Substitutions in an antibody Fv directed at Metallosphaera MscS

The surface this antibody covers on MscS, a mechanosensitive ion channel protein from Metallosphaera, consists of strands, their adjoining loops and part of a helix. It offers hydrophobic side chains, exposed backbone and positively charged residues. All structures and binding effects described here are computed predictions, and none is an experimental result.

Target sequence: MFEVLLGVQTDPQRIRDIFKDMVNVLEGICSPVRIGASFLCSPSPSSLITVYLAEQEMRPMYLAFRIKSKDSQDIVNFSEKINLKLKDYGVHPTLINSDSTSL

Starting Fv, numbered sequentially along each chain: VH: QVQLQQSGPRLVRPSQTLSLTCAISGDSVSSEIAIWSWIRQSPSRGLEWLGRTLYDDEWINEYAVSVKSRITVNPDTSRNQFTLQLNSVTPEDTALYYCARDDLQTTDGGFDYWGQGTLVTVSS VL: QSALTQPASVSGSPGQSITISCTGTSSNIGNSNFVTWYQQHPDKAPKVLLYYVSKRASGVSSRFSGSKSGNTASLTISGLQAEDQADYHCSSADEDDGIVFGGGTKLTVL

Predicted structure:
């Protein structure tokens, strides 16, 4: 199982606006479903994307994209597609440590 | 082809626990792309989503605010089914109960497969 | 009382267009693109017509269209046909309460 965590850090109101527009952000990638405070969708049978607003110690709020797949190529492909979509919003994601227990 | 088959009692007395079962064929309850819900329908309140379960490294549950103190949705991988338990029922819980599937790969959105429905009456 | 407000009934003649409204709050319709419309014929489970406000499910006629403005979503059915007589339900994701539904609208084709 392969996993990557991408984060977008910008003005908090901008982050909330992008989060609310997630159906459009993920257009052509997957069809998100709202689950609790997150969006989930499966862009392929072996993959899951989770999107949420995160706060961590010593970091301001950021928009998180967790990409999980049994296929490592999916991690690359979907990370790249997400990055391209986020360019339309004037932002770009950076890689964040995917081990949630060590942050 | 996915099919959802419901079972359970049709009459429950006030203050008791309502228990319904949804058996799944053509899919797995532990599918990492499926979301399993209970929904009810009554003439006075229309459709109400009650809760759901899904598997993502662990079982994740979410419940409607109106019932979250009384509801449990339990997956059972060995029988390929999921159950609804609703505690302390009143006559206001009288409704037609459905189980339903949503999926995370959805090409059509919303709940794409529904059980046949179980009309549950809560009465003395 | 439903989280989303729909008219209890609407009617139209064959060939006409009708619109069914679904009004919520900023916590659901206003801030969500997860508006879904269902059609339900008597004694059957609901069937998805539209999702993500305006996307048609597979096999759904282009006579069905959807939109949203502010806290109100709308389903429009053009070229009404007898088989369109059914109940119509809206739903949306809610920031605080999972999935919320409207009370349903009974469409009569006269």
């Amino acid at each position: 199982m392969f996993e990557v965590l991408l984060g977008v850090q910008t003005d908090p109101q901008r982050i909330r606006d992008i989060f609310k527009d997630m159906v459009n952000v993920l257009e052509g990638i997957c069809s998100p479903v709202r689950i609790g405070a997150s969006f989930l969708c499966s862009p392929s049978p072996s993959s899951l994307i989770t999107v949420y607003l995160a706060e961590q110690e010593m970091r301001p709020m950021y928009l998180a994209f967790r990409i999980k797949s049994k296929d490592s190529q999916d991690i690359v492909n979907f990370s790249e597609k997400i990055n391209l979509k986020l360019k339309d919003y004037g932002v770009h994601p950076t890689l964040i440590n995917s081990d949630s227990t060590s942050l | 082809q996915v099919q959802l088959q419901q079972s359970g009692p049709r009459l429950v007395r006030p203050s008791q626990t309502l228990s319904l079962t949804c058996a799944i064929s053509g899919d797995s309850v532990s599918s990492e792309i499926a979301i399993w819900s209970w929904i009810r329908q009554s003439p006075s309140r229309g459709l109400e989503w009650l809760g759901r379960t899904l598997y993502d490294d662990e079982w994740i549950n979410e419940y409607a605010v109106s019932v979250k103190s009384r509801i449990t949705v339990n997956p059972d991988t060995s029988r390929n089914q999921f159950t609804l338990q609703l505690n302390s029922v009143t006559p206001e819980d009288t409704a037609l109960y459905y189980c339903a599937r949503d999926d995370l790969q959805t090409t059509d959105g919303g709940f794409d497969y529904w059980g046949q429905g179980t009309l549950v009456t809560v009465s003395s | 009382q439903s989280a989303l407000t729909q008219p209890a009934s609407v009617s139209g003649s064959p060939g006409q267009s009708i619109t069914i409204s679904c009004t919520g709050t900023s916590s659901n319709i206003g801030n969500s693109n997860f508006v879904t419309w269902y059609q339900q014929h008597p004694d059957k489970a609901p069937k998805v017509l539209l999702y993500y406000v305006s996307k048609r499910a597979s096999g759904v006629s282009s006579r069905f269209s959807g939109s949203k403005s502010g806290n109100t979503a709308s389903l429009t059915i053009s070229g009404l046909q007898a088989e369109d007589q059914a109940d119509y339900h809206c739903s949306s994701a809610d920031e605080d309460d999972g999935i919320v539904f409207g009370g349903g609208t009974k469409l009569t084709v006269l």

In the starting model, heavy Ile35, Leu54 and Leu104 cover a hydrophobic patch formed by target Val33, Ile35 and Leu40. Heavy Asp56 and Asp57 meet a basic site at target Arg66 and Lys68, while light Phe34 and Tyr52 lie against target Val23 and Pro32. Each variant is made from and compared with the current lead, initially this design.

The first variant, heavy p.Val29Ile with heavy p.Ser31Gly, scores below the starting design. Neither original CDR-H1 residue touches the target consistently, and the variant cannot be placed reliably, so the contacts do not explain the decline.

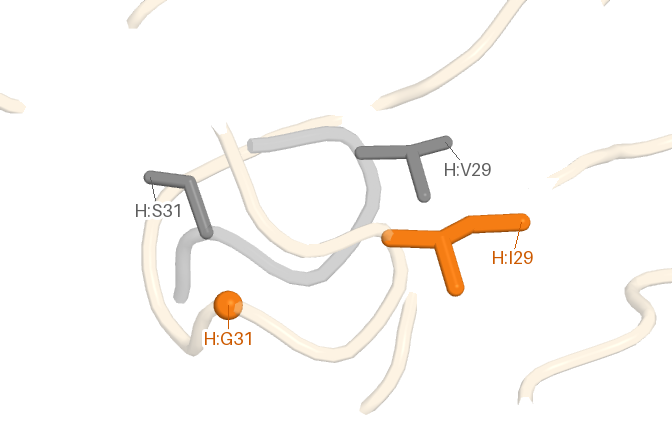
Heavy p.Val29Ile and p.Ser31Gly, with old side chains gray and new ones orange; target residues, blue in other close-ups, are too distant to appear. Each close-up shows one of several predicted models, with close polar atoms joined by dashes; the text counts only contacts that most of the models share.

Combining heavy p.Ile35Trp with light p.Phe34Met is predicted to be strongly deleterious. The original isoleucine rests on target Val33 and Ile35, and the phenylalanine on target Val23, Pro32 and Phe39. Tryptophan may be too bulky for the hydrophobic patch, although the new arrangement is uncertain and either substitution could be responsible.

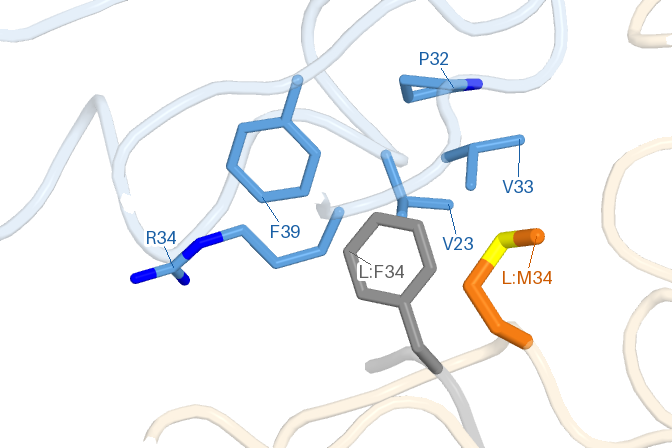
Light p.Phe34Met beside target Val23, Pro32 and Phe39.

Heavy p.Arg52Gly with heavy p.Leu104Phe scores far below the current lead. Heavy Arg52 hydrogen bonds to the backbone of target Arg34 and leans on target Ile35, while heavy Leu104 fits against target Val33, Leu40 and Cys41. No dependable complex emerges, plausibly because glycine removes a useful side chain or phenylalanine crowds the leucine's site.

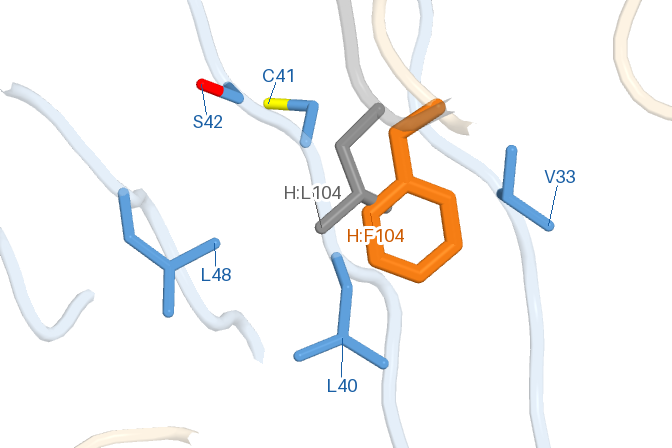
Heavy p.Leu104Phe among target Val33, Leu40, Cys41 and Ser42.

The pair heavy p.Gln105Ser and light p.Asn31Trp is predicted to be neutral. Serine only grazes target Ser42 and Pro45, where glutamine packed. Tryptophan trades the asparagine's contact with target Lys20 for one with target Phe39, which light Phe34 stops touching. These and other shifts may cancel, and neither substitution is kept.

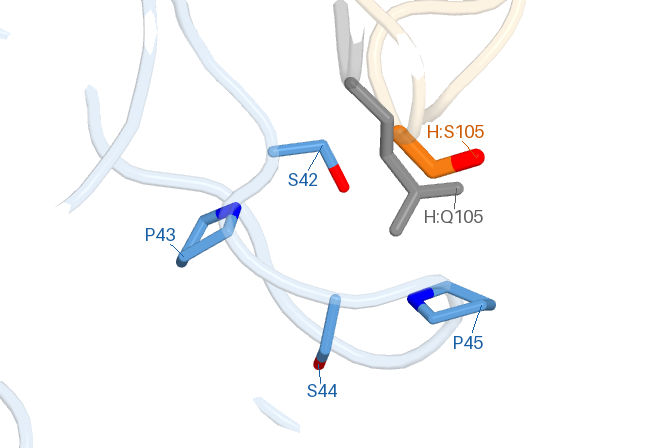
Heavy p.Gln105Ser at the target loop from Ser42 to Pro45.

With heavy p.Leu104Phe and light p.Glu95Gln, the design scores far below the current lead, and its placement is uncertain. Light Glu95 only brushes target Lys20 and Arg34. Suspicion therefore falls on the phenylalanine, now common to two steep declines, though it is never tested alone.

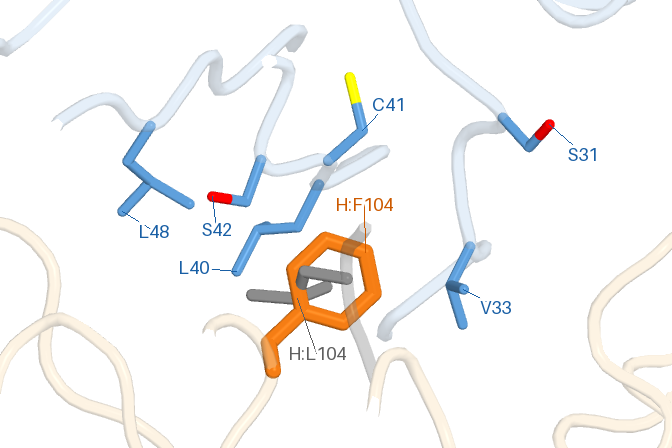
Heavy p.Leu104Phe with target Ser31, Val33, Leu40 and Leu48.

Heavy p.Ile35Arg together with heavy p.Asp56Ser is predicted to be strongly deleterious. The first brings a charge to hydrophobic target Val33 and Ile35, and the second removes the carboxylate that forms salt bridges with target Arg66 and Lys68. Either could be costly, but there is no reliable structure to inspect.

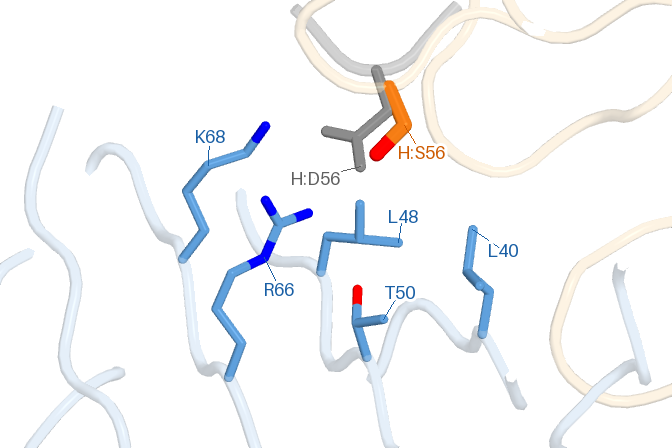
Heavy p.Asp56Ser, overlaid on the earlier pose, near target Arg66 and Lys68.

A variant carrying heavy p.Leu54Thr and heavy p.Thr106Ser scores below the current lead. Heavy Leu54 lies against target Ile35, whereas heavy Thr106 hardly reaches target Ser31. The new contacts are unresolved, but a shorter, more polar residue at heavy position 54 would probably cover the patch less well.

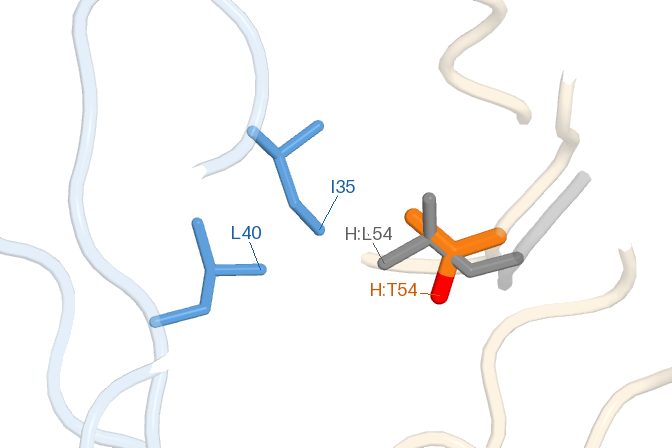
Heavy p.Leu54Thr next to target Ile35 and Leu40.

Heavy p.Asp56Arg plus heavy p.Asp102Glu is predicted to be deleterious. Heavy Asp102 makes only glancing contact with target Val33, while heavy Asp56 pairs with target Arg66 and Lys68. Reversing that charge would be expected to turn attraction into repulsion, although the variant's geometry remains unsettled.

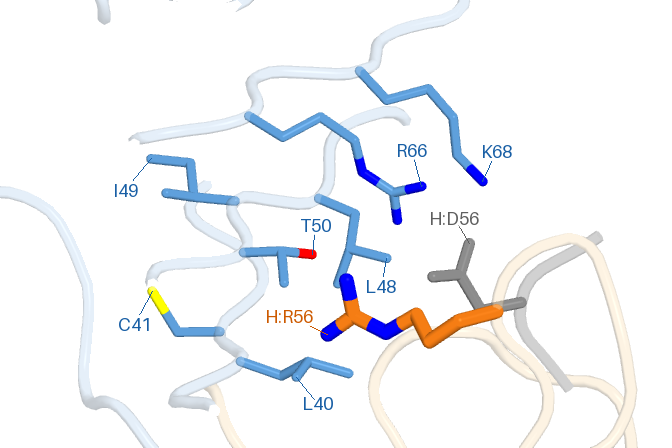
Heavy p.Asp56Arg, overlaid on the earlier pose, near target Thr50, Arg66 and Lys68.

Introducing heavy p.Leu54Glu and light p.Asn31Asp gives a variant that scores far below the current lead and has no clear docking position. An aspartate near target Lys20, which the asparagine touches, seems chemically reasonable. The likelier burden is glutamate against target Ile35, since burying a carboxylate strips away its water without supplying a partner.

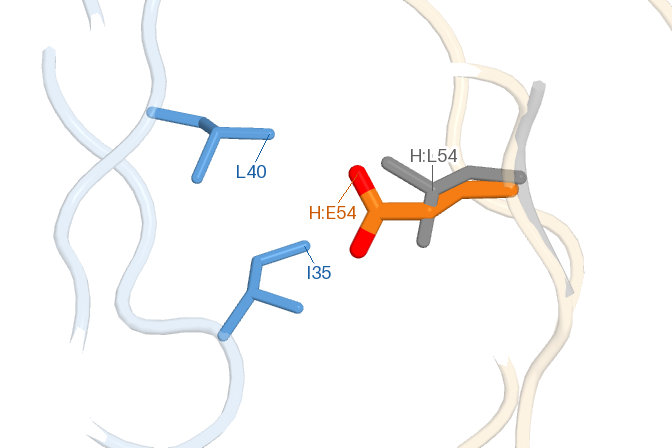
Heavy p.Leu54Glu, overlaid on the earlier pose, beside target Ile35 and Leu40.

Light p.Ser32Tyr with light p.Phe34Glu scores far above the current lead. Where serine made no lasting contact, tyrosine reaches target Lys20, Arg34 and Phe39 and hydrogen bonds to that arginine. Glutamate gives up the phenylalanine's hydrophobic contacts but hydrogen bonds to the backbone of target Arg34. CDR-L1 thus keeps a ring on target Phe39 while adding polar anchoring, which may explain the joint gain. Both substitutions are carried forward.

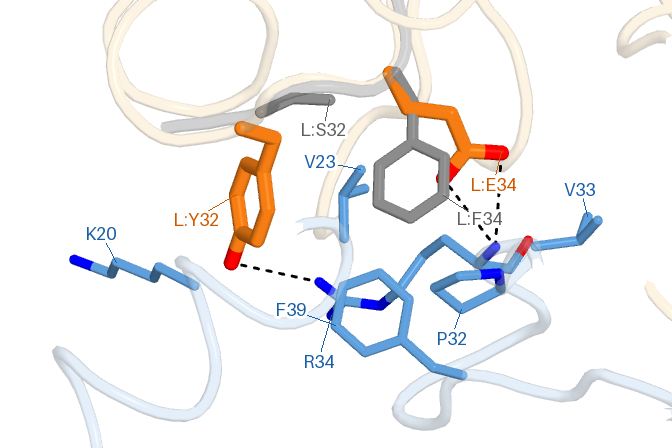
Light p.Ser32Tyr and p.Phe34Glu with target Lys20, Arg34 and Phe39.

Adding light p.Asn31Arg and light p.Ala93Ile is predicted to be beneficial. Isoleucine packs against target Arg34, which alanine scarcely reached in the preceding lead. The new arginine sits near the like charge of target Lys20, so its contacts suggest no advantage. Elsewhere, heavy Glu32 gains a salt bridge to target Lys68, and heavy Leu104 loses its backbone hydrogen bond to target Ser42. Credit cannot be divided, and both substitutions join the lead.

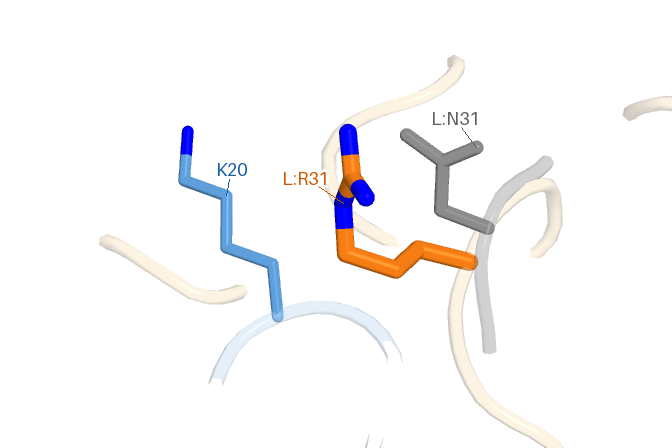
Light p.Asn31Arg near target Lys20, with the old binder overlaid on the new pose.

On its own, light p.Tyr52Asn is predicted to be strongly deleterious. Tyrosine covers target Ser31 and Pro32 and hydrogen bonds to the proline's backbone, whereas asparagine offers only a hydrogen bond to that serine. Light Lys55 also loses its bond to target Ser31, and light Glu34 its packing against target Arg34. The ring appears to support neighbouring contacts as well as its own.

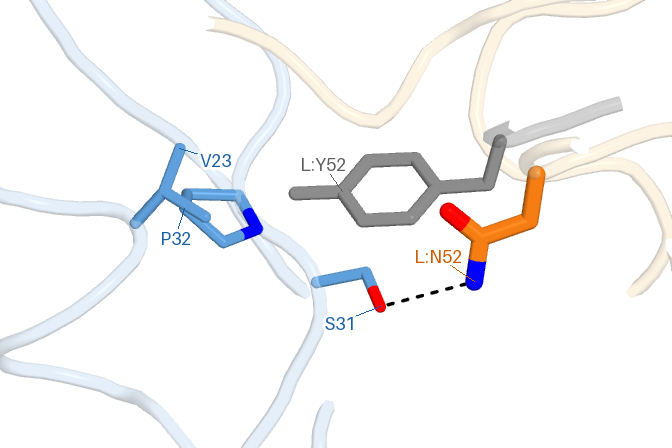
Light p.Tyr52Asn beside target Val23, Ser31 and Pro32.

Heavy p.Asp56Arg paired with heavy p.Gln105Tyr scores far below the current lead. In that lead, the aspartate bonds to target Thr50 as well as Arg66 and Lys68, and the glutamine to target Ser42 and the Pro45 backbone. Charge reversal is again a plausible cause, but without a trustworthy structure the tyrosine's part is unknown.

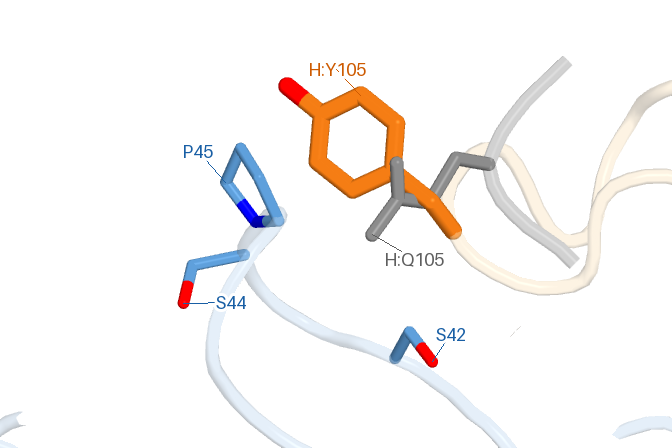
Heavy p.Gln105Tyr with target Ser42, Ser44 and Pro45.

The combination of heavy p.Asp56Glu and light p.Tyr32Trp is predicted to be strongly deleterious, and yields no well-defined complex. Glutamate keeps the charge but may overreach target Thr50, Arg66 and Lys68. Tryptophan remains aromatic but may not reproduce the tyrosine's hydrogen bond to target Arg34 or its fit on Phe39. Conserving chemical class does not guarantee the same geometry.

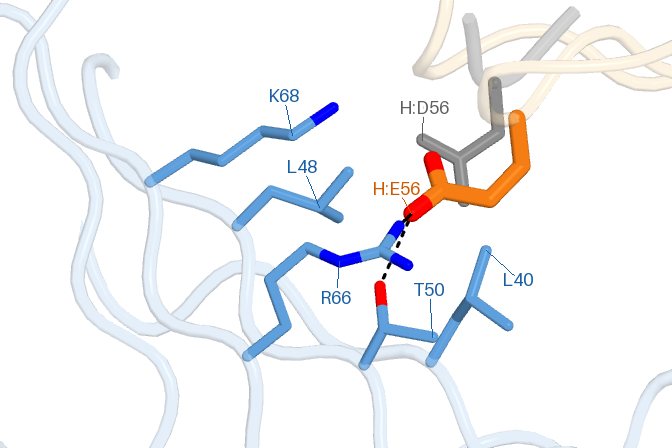
Heavy p.Asp56Glu among target Leu48, Thr50, Arg66 and Lys68.

The single substitution heavy p.Asp108Pro scores above the current lead and is retained. Both residues rest against target Ser31, so the contacts leave the gain unexplained. Proline restricts the backbone and may steady CDR-H3, or removing the charge may help.

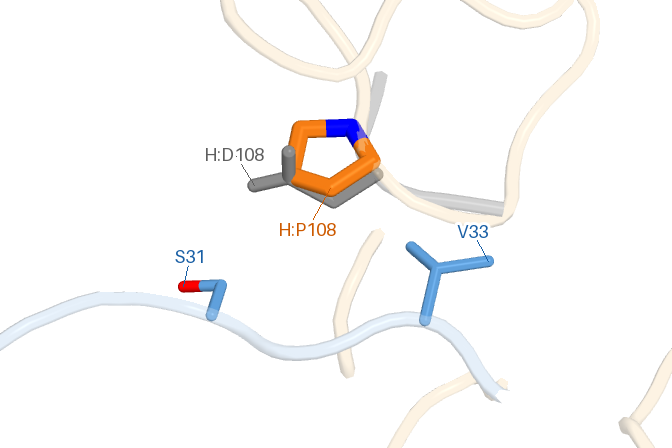
Heavy p.Asp108Pro near target Ser31 and Val33.

Heavy p.Ile35Val with heavy p.Gln105Phe is predicted to be beneficial. Valine preserves the contact with target Ile35. Phenylalanine gives up the glutamine's hydrogen bonds and lies along target Ser42, Pro43, Ser44 and Pro45, while heavy Ile33 gains contact with the same loop. Broader packing may outweigh the lost bonds, though valine could also contribute. Both substitutions pass into the lead.

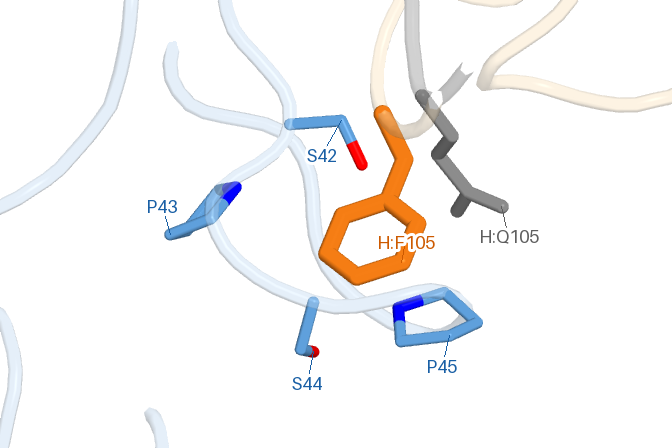
Heavy p.Gln105Phe at the target loop from Ser42 to Pro45.

A variant with heavy p.Ile33Trp and heavy p.Leu104Ser scores far below the current lead. The isoleucine touches target Ser42 and Pro45, and the leucine covers target Val33 and Leu40. Tryptophan may crowd the loop and serine may leave the patch bare, although the variant cannot be positioned with confidence.

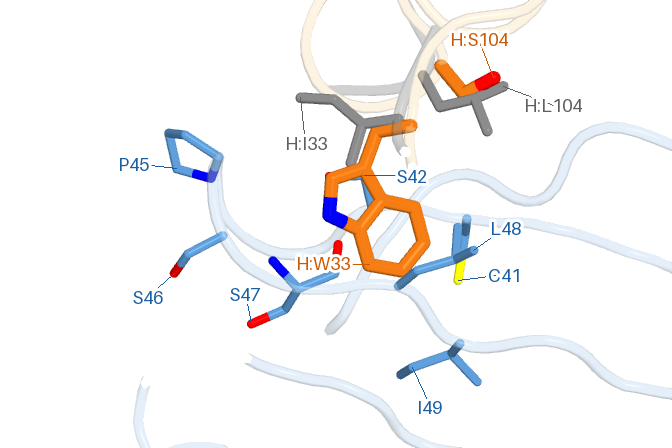
Heavy p.Ile33Trp and p.Leu104Ser, overlaid on the earlier pose, near target Ser42, Pro45 and Leu48.

Heavy p.Leu104Lys combined with light p.Tyr52Arg is predicted to be strongly deleterious. Flexible, charged side chains replace the leucine on target Val33 and Leu40 and the ring on target Ser31 and Pro32. Their new contacts are uncertain, but neither site offers an obvious partner for a positive charge.

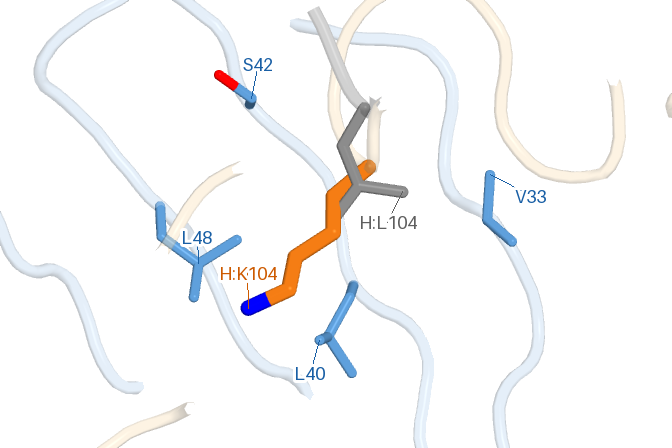
Heavy p.Leu104Lys, overlaid on the earlier pose, beside target Val33 and Leu40.

The best design overall carries heavy p.Ile35Val, p.Gln105Phe and p.Asp108Pro, with light p.Asn31Arg, p.Ser32Tyr, p.Phe34Glu and p.Ala93Ile. It scores far above the starting design, and its interface is predicted with confidence.

Final sequence: VH: QVQLQQSGPRLVRPSQTLSLTCAISGDSVSSEIAVWSWIRQSPSRGLEWLGRTLYDDEWINEYAVSVKSRITVNPDTSRNQFTLQLNSVTPEDTALYYCARDDLFTTPGGFDYWGQGTLVTVSS VL: QSALTQPASVSGSPGQSITISCTGTSSNIGRYNEVTWYQQHPDKAPKVLLYYVSKRASGVSSRFSGSKSGNTASLTISGLQAEDQADYHCSSIDEDDGIVFGGGTKLTVL

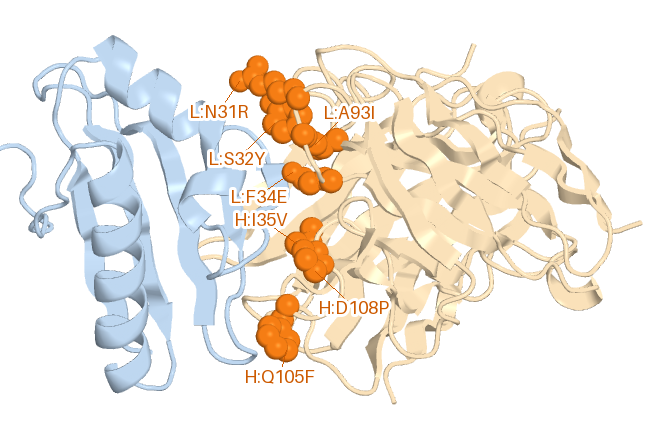
The final complex, with the target pale blue, the binder pale orange and side chains that differ from the start as orange spheres.

Over target Val33, Ile35 and Leu40, the predictions favor moderately sized aliphatic side chains: valine or isoleucine at heavy 35 and leucine at heavy 54 and 104. At target Arg66 and Lys68 they favor aspartate at heavy 56, accompanied by heavy Glu32 and Asp57. Around target Arg34, the preferred arrangement combines hydrogen bonds from heavy Arg52, light Tyr32 and light Glu34 with packing from light Ile93. Target Ser31 is best served by light Tyr52 and heavy Pro108, the only choices tested in isolation. Phenylalanine at heavy 105, beside heavy Ile33, appears to suit the target loop from Ser42 to Pro45.

The predictions disfavor replacing the ring at light 52. With less certainty, because the substitutions come in pairs, they also argue against charged, small polar or bulky aromatic residues over the hydrophobic patch, and against removing, reversing or lengthening the acidic side chain at heavy 56.